# Side-chain changes in a minibinder against a ProQ/FinO domain protein

A surface that mixes nonpolar and charged side chains poses a chemical trade-off: burying the former is favorable, but taking water from the latter is costly unless they find new partners. Such a site occurs on the ProQ/FinO domain-containing protein from the Sinorhizobium/Ensifer group, targeted here with a 65-residue, three-helix minibinder. All structures and binding changes came from computation rather than measurement.

Target sequence: MGQKPATTKFSRKNSSPVLAREREVAKTEAINTLLTRSIAILPAKLGDPIRPFALGLWNDIRPLLKPEISVTALRKAMATYVHSRSYQIAVARPGSFRHDINGEPVEPVSDADRLDALKKHESFKEGDGLSRPEPAAPAPLSKTEAIRLSLLRRKETRR

Starting binder: DEYYERIYRAMLEVGRELRDEYRRYGLSFSILYELFKADMRERGFNLTRDEREFAWGEIKERFLQ

This is the structural model for those sequences.
């Protein structure tokens, strides 16, 4: 009766993670070559999981930038990876988590952030990678449009 | 590849416009962030939070010092 229970590495079966393909690995390799060391949160090979970044992860990554490399180069490489459809799908999926620089989960992706990523995924299904204006006409002006109009009226008055 | 270049170009254009408004009106970063989101959306780029983390960080560092 003292047989150990079999434990599997995947005893928890929830939604399958999004896995890196060649294009994601190329993007994360481009990031890692700019840093003084590779970071575990980035998929390193085909089939590694794509892990959504913790908010503010930039502050943990920026100090690793090689001194001869511009900050702009690092931001562009990071943004290129994050803009990928696979990354956005990883953010949008139910039960997605944000991860620290070591690839450890730190918090769930918020419902608002998952919705934003889902909307972007839905707009790709409608025929292009650019967002289309939502036809749902909210209030006559969005909050942002109202703020902008207020600022523009001040600009005209001050001139 | 081309998609990312278009986003980056749009980000630079938005950043320059926000810099002018920041200097002229002294807007808080929270207001400028909302304008950044709206201006990118107007250009056809509905950025997610993750995408904004990098694009907004670049705008702050590059244009709003």
């Amino acid at each position: 009766m003292g047989q150990k229970p079999a434990t599997t590495k995947f005893s928890r079966k929830n939604s399958s993670p999004v896995l890196a393909r060649e294009r994601e690995v190329a993007k994360t390799e481009a990031i890692n070559t700019l840093l003084t060391r590779s970071i575990a949160i980035l998929p390193a090979k085909l089939g590694d999981p794509i892990r959504p970044f913790a908010l503010g992860l930039w502050n943990d990554i920026r100090p690793l930038l090689k001194p001869e490399i511009s900050v702009t180069a690092l931001r562009k490489a990071m943004a290129t990876y994050v803009h990928s459809r696979s990354y956005q799908i990883a953010v949008a999926r139910p039960g997605s988590f944000r991860h620290d620089i070591n690839g450890e989960p730190v918090e769930p992706v918020s419902d608002a952030d998952r919705l934003d990523a889902l909307k972007k995924h839905e707009s790709f299904k409608e025929g292009d990678g650019l967002s289309r204006p939502e036809p749902a006409a909210p209030a006559p002006l969005s909050k942002t449009e109202a703020i902008r109009l207020s600022l523009l009226r001040r600009k005209e008055t001050r001139r | 590849d081309e998609y990312y270049e278009r986003i980056y170009r749009a980000m630079l254009e938005v950043g320059r416009e926000l810099r002018d408004e920041y200097r002229r009106y002294g807007l808080s970063f929270s207001i400028l962030y909302e304008l950044f989101k709206a201006d990118m959306r107007e250009r056809g780029f509905n950025l997610t939070r993750d995408e904004r983390e990098f694009a907004w960080g670049e705008i702050k560092e590059r244009f709003l010092q």

Each step was compared with the baseline, the best design up to that point. All mutations were in the binder.

## 1. Positions 4 and 50

Y4→F with D50→E was predicted to bind far worse, and no reliable complex emerged. Y4, in helix 1, had hydrogen-bonded to target K27 and the S84 backbone; D50, in helix 3, had bonded to target Y87 and paired with R98. Removing the hydroxyl or lengthening the acid may have disrupted these interactions.

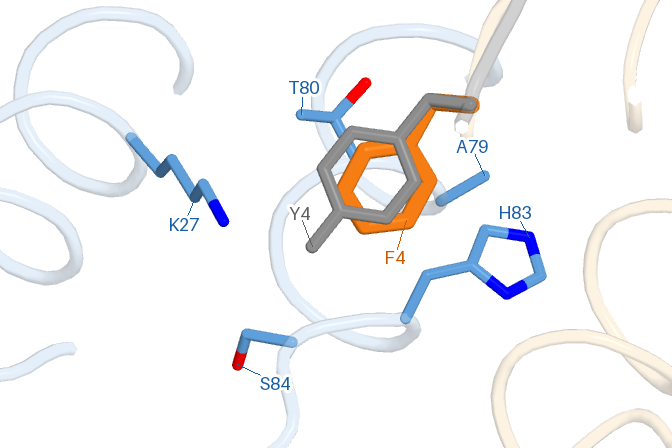
Y4→F overlaid on the baseline pose near target K27, H83 and S84, with the old side chain gray, the new one orange and target residues blue. Throughout, dashed lines are the polar contacts of just the one model drawn; the text follows the consensus of the predictions, so the two can differ.

## 2. Positions 4, 50 and 58

Y4→H, D50→I and E58→S were together expected to enhance affinity, and became the baseline. I50 exchanged the aspartate's polar bonds for packing against target F53, L55 and V82. H4 lost the tyrosine's hydrogen bonds but lay against target A79, T80 and H83. S58, in helix 3, still touched target R75 but gave up the salt bridge to it and a hydrogen bond to T72. Nonpolar burial at position 50 plausibly outweighed these losses, although no mutation was tested alone.

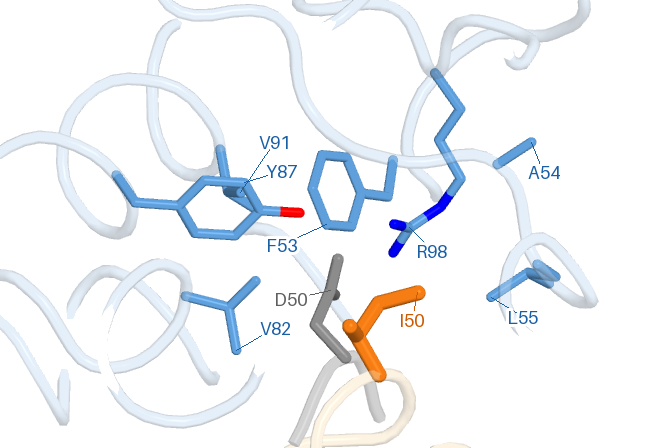
D50→I among target F53, L55, V82, Y87 and R98.

## 3. Positions 31 and 50

The calculation strongly disfavored I31→M with I50→M, leaving the binding mode unresolved. I31, in helix 2, had no persistent target contact. Flexible methionine may have fitted target F53, L55 and V82 less well than branched isoleucine, or position 31 may have mattered to the fold.

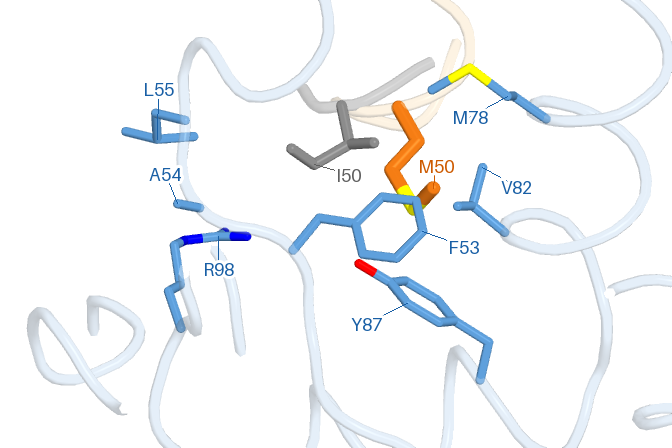
I50→M overlaid on the baseline pose near target F53, L55 and V82.

## 4. Positions 42, 54 and 61

E42→D, F54→W and E61→Q were expected to reduce affinity sharply, and gave no dependable structure. In helix 3, F54 had nestled against target F53, W58, M78 and V82, where tryptophan may have fitted poorly. Q61 removed the charge that paired with target R62, while E42, in helix 2, had only grazed target S142.

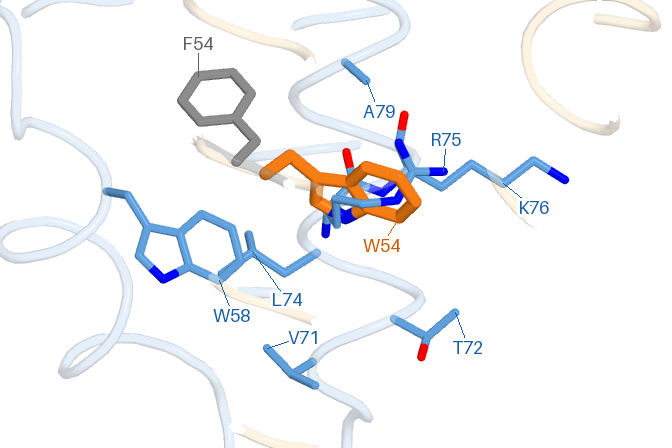
F54→W overlaid on the baseline pose near target W58, R75 and A79.

## 5. Positions 21, 27 and 55

Combining E21→Y, L27→D and A55→E was predicted to be highly deleterious, with no credible docking. E21, in helix 1, had formed a salt bridge with target R148, loop residue L27 had no lasting contact, and A55, in helix 3, had brushed target R75. These mostly peripheral contacts did not identify a cause.

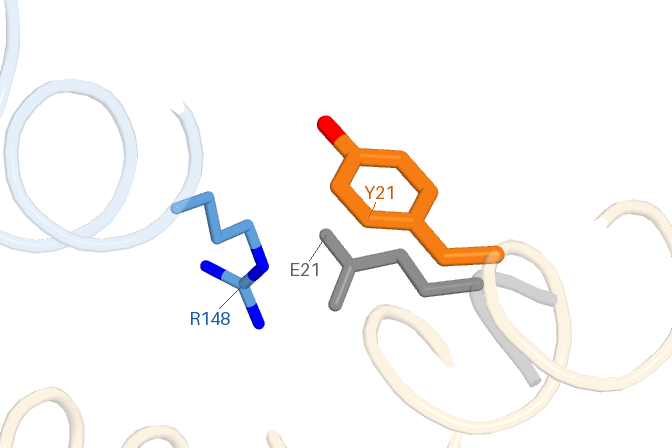
E21→Y overlaid on the baseline pose beside target R148.

## 6. Positions 3, 48 and 49

With Y3→T, T48→D and R49→H, the design was predicted to bind much worse and could not be placed reliably. Y3 had covered target H83 and L130, and loop residue T48 had rested against target K120. R49, at the start of helix 3, had paired with target D113, a salt bridge that shorter, mostly neutral histidine would be unlikely to preserve.

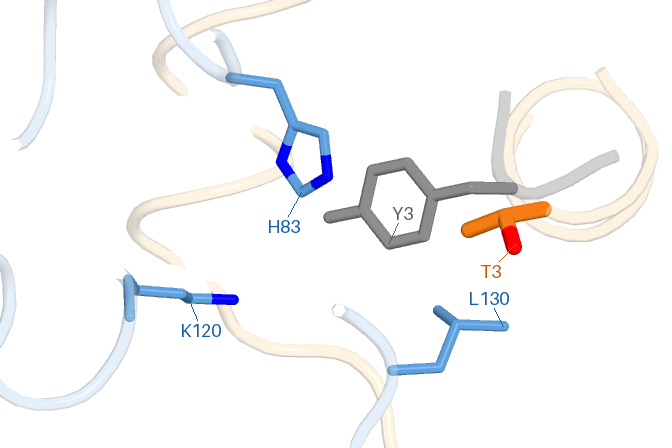
Y3→T overlaid on the baseline pose near target H83, K120 and L130.

## 7. Positions 6, 44 and 54

R6→L, G44→A and F54→H were heavily disfavored by the calculation, and the complex was uncertain. R6, in helix 1, had lain against target L130, and loop residue G44 had skimmed target S131 and P133. Histidine, smaller and more polar than phenylalanine, may have matched the nonpolar pocket around position 54 poorly.

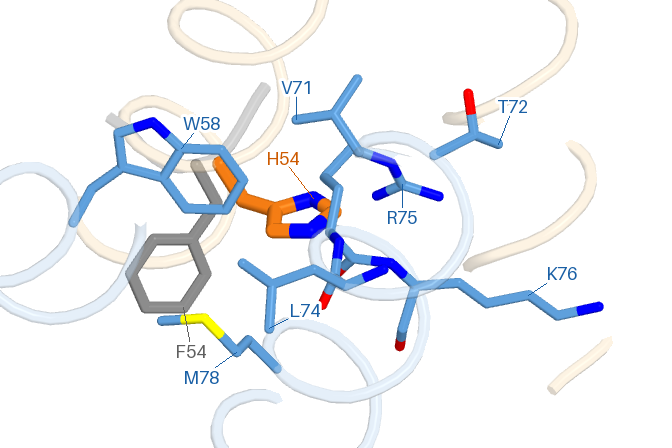
F54→H overlaid on the baseline pose near target W58, R75 and M78.

## 8. Positions 27 and 58

L27→F with S58→D was expected to reduce affinity substantially. Yet F27 reached target L151, and D58 added a hydrogen bond to target T72 and a salt bridge with R75. The contacts did not explain the outcome, though the cost of desolvating an acid could have offset its new bonds.

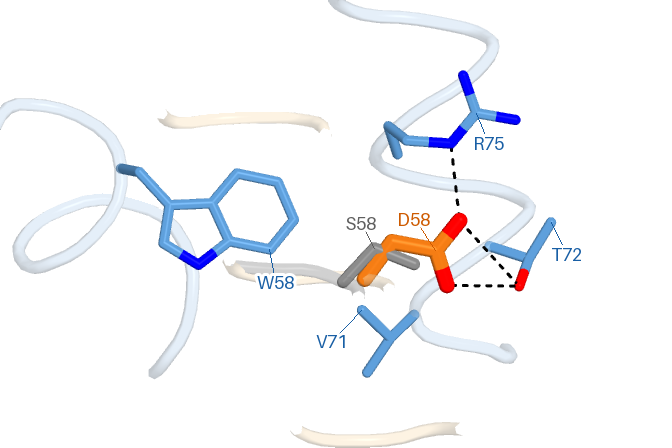
S58→D beside target T72 and R75.

## 9. Positions 50, 55 and 61

The set I50→F, A55→G and E61→M was predicted to be strongly deleterious, and produced no trustworthy pose. Phenylalanine may have fitted isoleucine's space poorly, glycine tends to destabilize helices, and methionine could not pair with target R62. Their effects could not be separated.

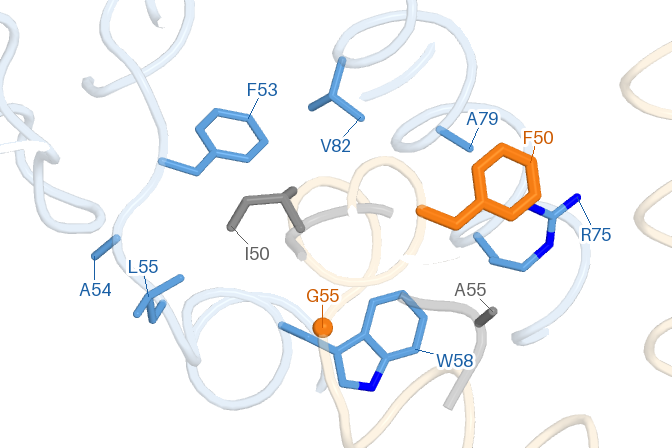
I50→F and A55→G overlaid on the baseline pose near target F53, L55, R75 and V82.

## 10. Positions 21 and 27

E21→M with L27→N was predicted to bind better, and both were carried forward into the baseline. M21 lost the salt bridge with target R148 and made no stable replacement contact, while N27 only brushed target L152. The interface offered no clear explanation; an effect on the binder's own helix and loop was possible.

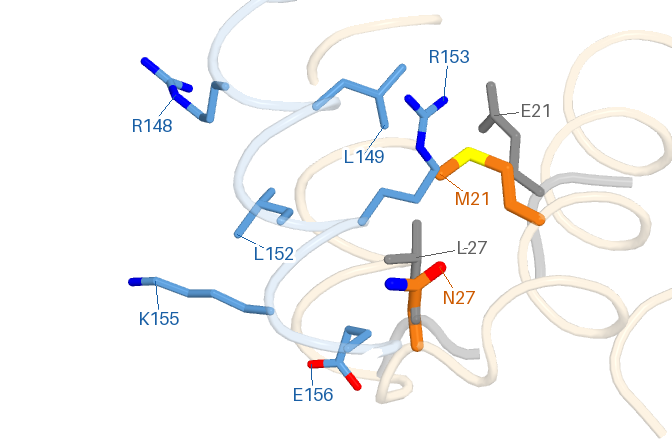
L27→N and E21→M near target R148, L149 and L152.

## 11. Positions 4, 31 and 50

A large reduction in affinity was expected for H4→F, I31→E and I50→E, which yielded no convincing complex. H4 had rested on target A79 and H83, while I31 lay outside the interface. E50 would put a charge against target F53, L55 and V82, a plausible penalty, although F4 had also accompanied E50 in step 1.

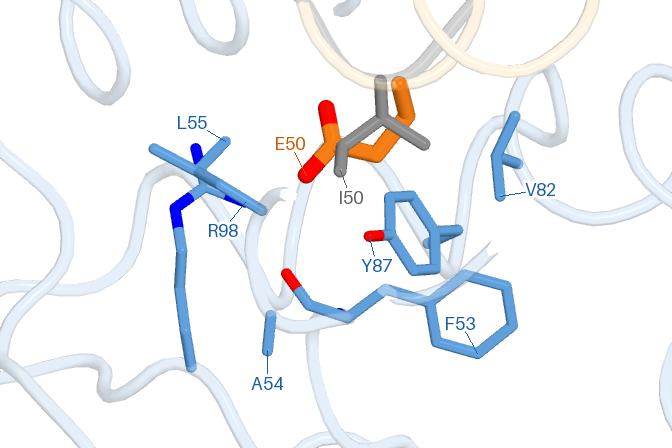
I50→E overlaid on the baseline pose near target F53, L55 and V82.

## 12. Positions 27 and 48

N27→F with T48→Y was predicted to bind far worse, with no well-defined pose. Both put aromatic rings into loops, replacing small polar residues beside target L152 and K120, respectively. Either ring might have crowded the target or altered its loop.

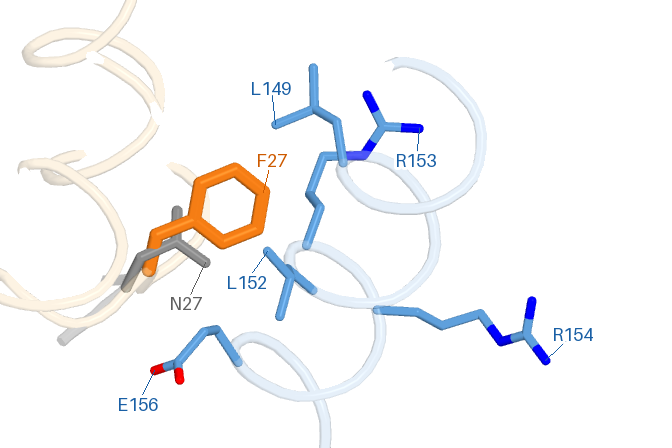
N27→F overlaid on the baseline pose near target L149, L152 and R153.

## 13. Positions 48 and 58

The calculation strongly disfavored T48→Y with S58→D and found no reliable arrangement. Tyrosine added bulk where threonine had met target K120, and aspartate added charge where serine had met target R75. Each had appeared in an earlier disfavored pair, so neither could be singled out.

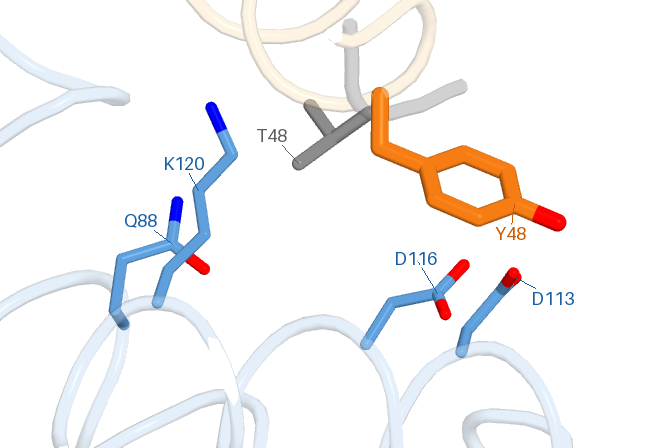
T48→Y overlaid on the baseline pose near target Q88, D116 and K120.

## 14. Positions 39 and 48

D39→E with T48→Y was predicted to be markedly deleterious, and its docking was uncertain. D39, in helix 2, had no sustained target contact, and glutamate preserved its charge. Y48, shared with steps 12 and 13, was therefore the likelier cause.

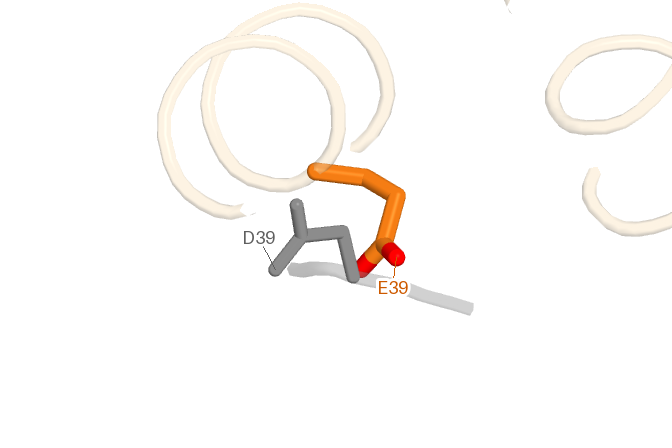
D39→E, with no target residue near enough to be drawn.

## 15. Positions 25 and 27

Y25→L and N27→F were expected to reduce affinity greatly, and gave no dependable complex. Y25, in helix 1, had no regular target contact, and N27 had just reached target L152. Such sparse contacts explained little, but every variant containing F27 had been disfavored.

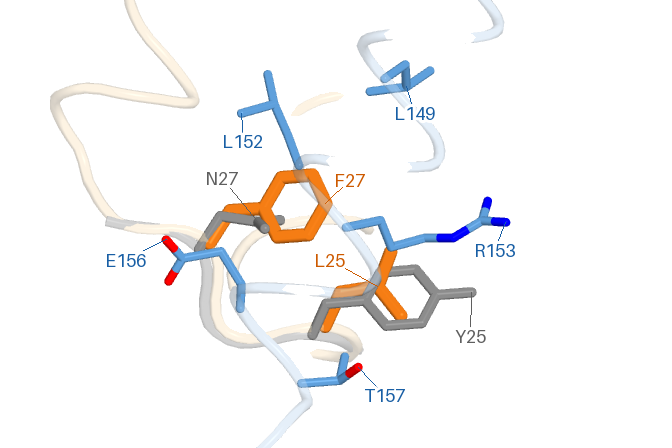
Y25→L and N27→F overlaid on the baseline pose near target L149, L152 and R153.

## 16. Positions 21, 27 and 54

With M21→D, N27→L and F54→M, binding was predicted to be much worse and the pose was unresolved. Positions 21 and 27 had contributed little contact, although aspartate is a poor helix former. M54 removed the ring that had met target F53, W58, M78 and V82, possibly loosening that packing.

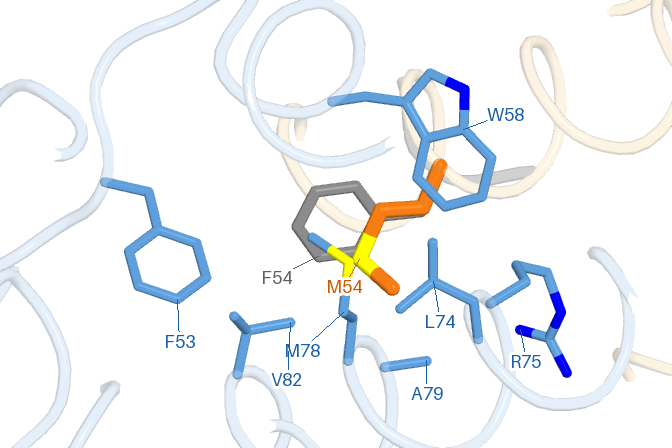
F54→M overlaid on the baseline pose near target F53, W58, M78 and V82.

## 17. Positions 11, 27 and 54

M11→I, N27→Q and F54→M were strongly disfavored by the calculation, and the binder shifted. M54 kept target W58 and M78 but traded F53 and V82 for R75 and A79. I11, in helix 1, lost methionine's contact with target R75, and Q27 only grazed target L151 and R154. Binder E51 also lost its salt bridge with target K120, and binder E53 its hydrogen bond to the target G56 backbone. This suggested that F54 or M11 had helped hold the binder in register.

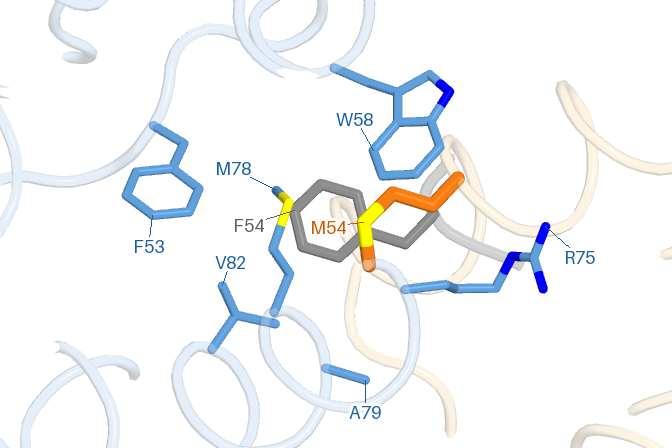
F54→M among target F53, W58, R75, M78, A79 and V82.

## 18. Positions 6, 51 and 62

R6→Q, E51→R and R62→F were predicted to be severely deleterious, with no credible binding mode. R6 no longer made a consistent target contact. E51, in helix 3, had bonded to target H83 and K120, so reversing its charge probably introduced repulsion. F62 also lacked the means to form binder R62's hydrogen bond to target T72.

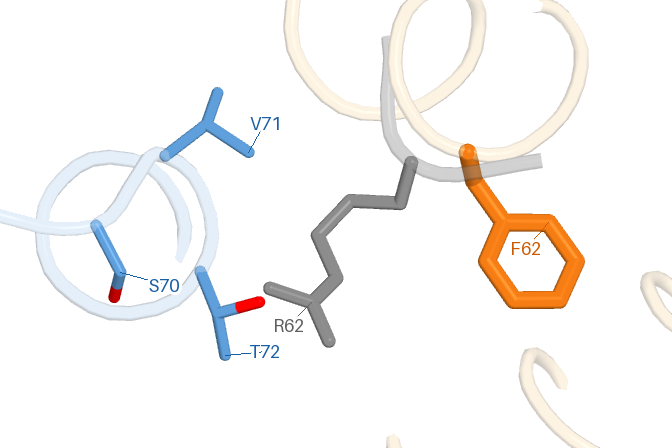
Binder R62→F overlaid on the baseline pose near target S70, V71 and T72.

## Final design and interface requirements

The best design came from step 10 and carried Y4→H, E21→M, L27→N, D50→I and E58→S. It was predicted to bind far better than the starting binder, through a confidently modelled interface.

Final binder: DEYHERIYRAMLEVGRELRDMYRRYGNSFSILYELFKADMRERGFNLTRIEREFAWGSIKERFLQ

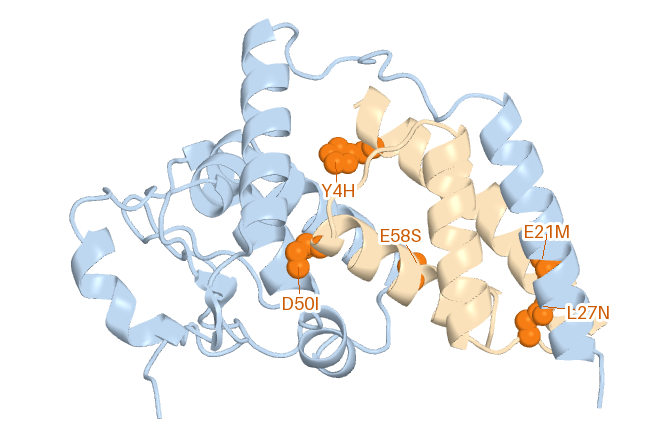
The final complex, with the target pale blue, the binder pale orange and side chains that differ from the start as orange spheres.

The predictions favored an interface carried by helix 3, with branched, nonpolar I50 and aromatic F54 covering target F53, L55, W58, M78 and V82. Around this center they favored complementary charges: binder R49 with target D113, binder E51 with target K120, and binder E61 with target R62. Binder E53 and R62 added hydrogen bonds to the target G56 backbone and T72, respectively. From helix 1, Y3 and H4 lay against target H83, and M11 against target R75. Small polar residues were preferred at binder positions 27, 48 and 58.

Because mutations always came in groups, the cautions remain inferences. The predictions argued against replacing I50 or F54, putting aromatic rings at loop positions 27 or 48, reversing the charge at 51, and adding an acid at 58 simply to gain a salt bridge.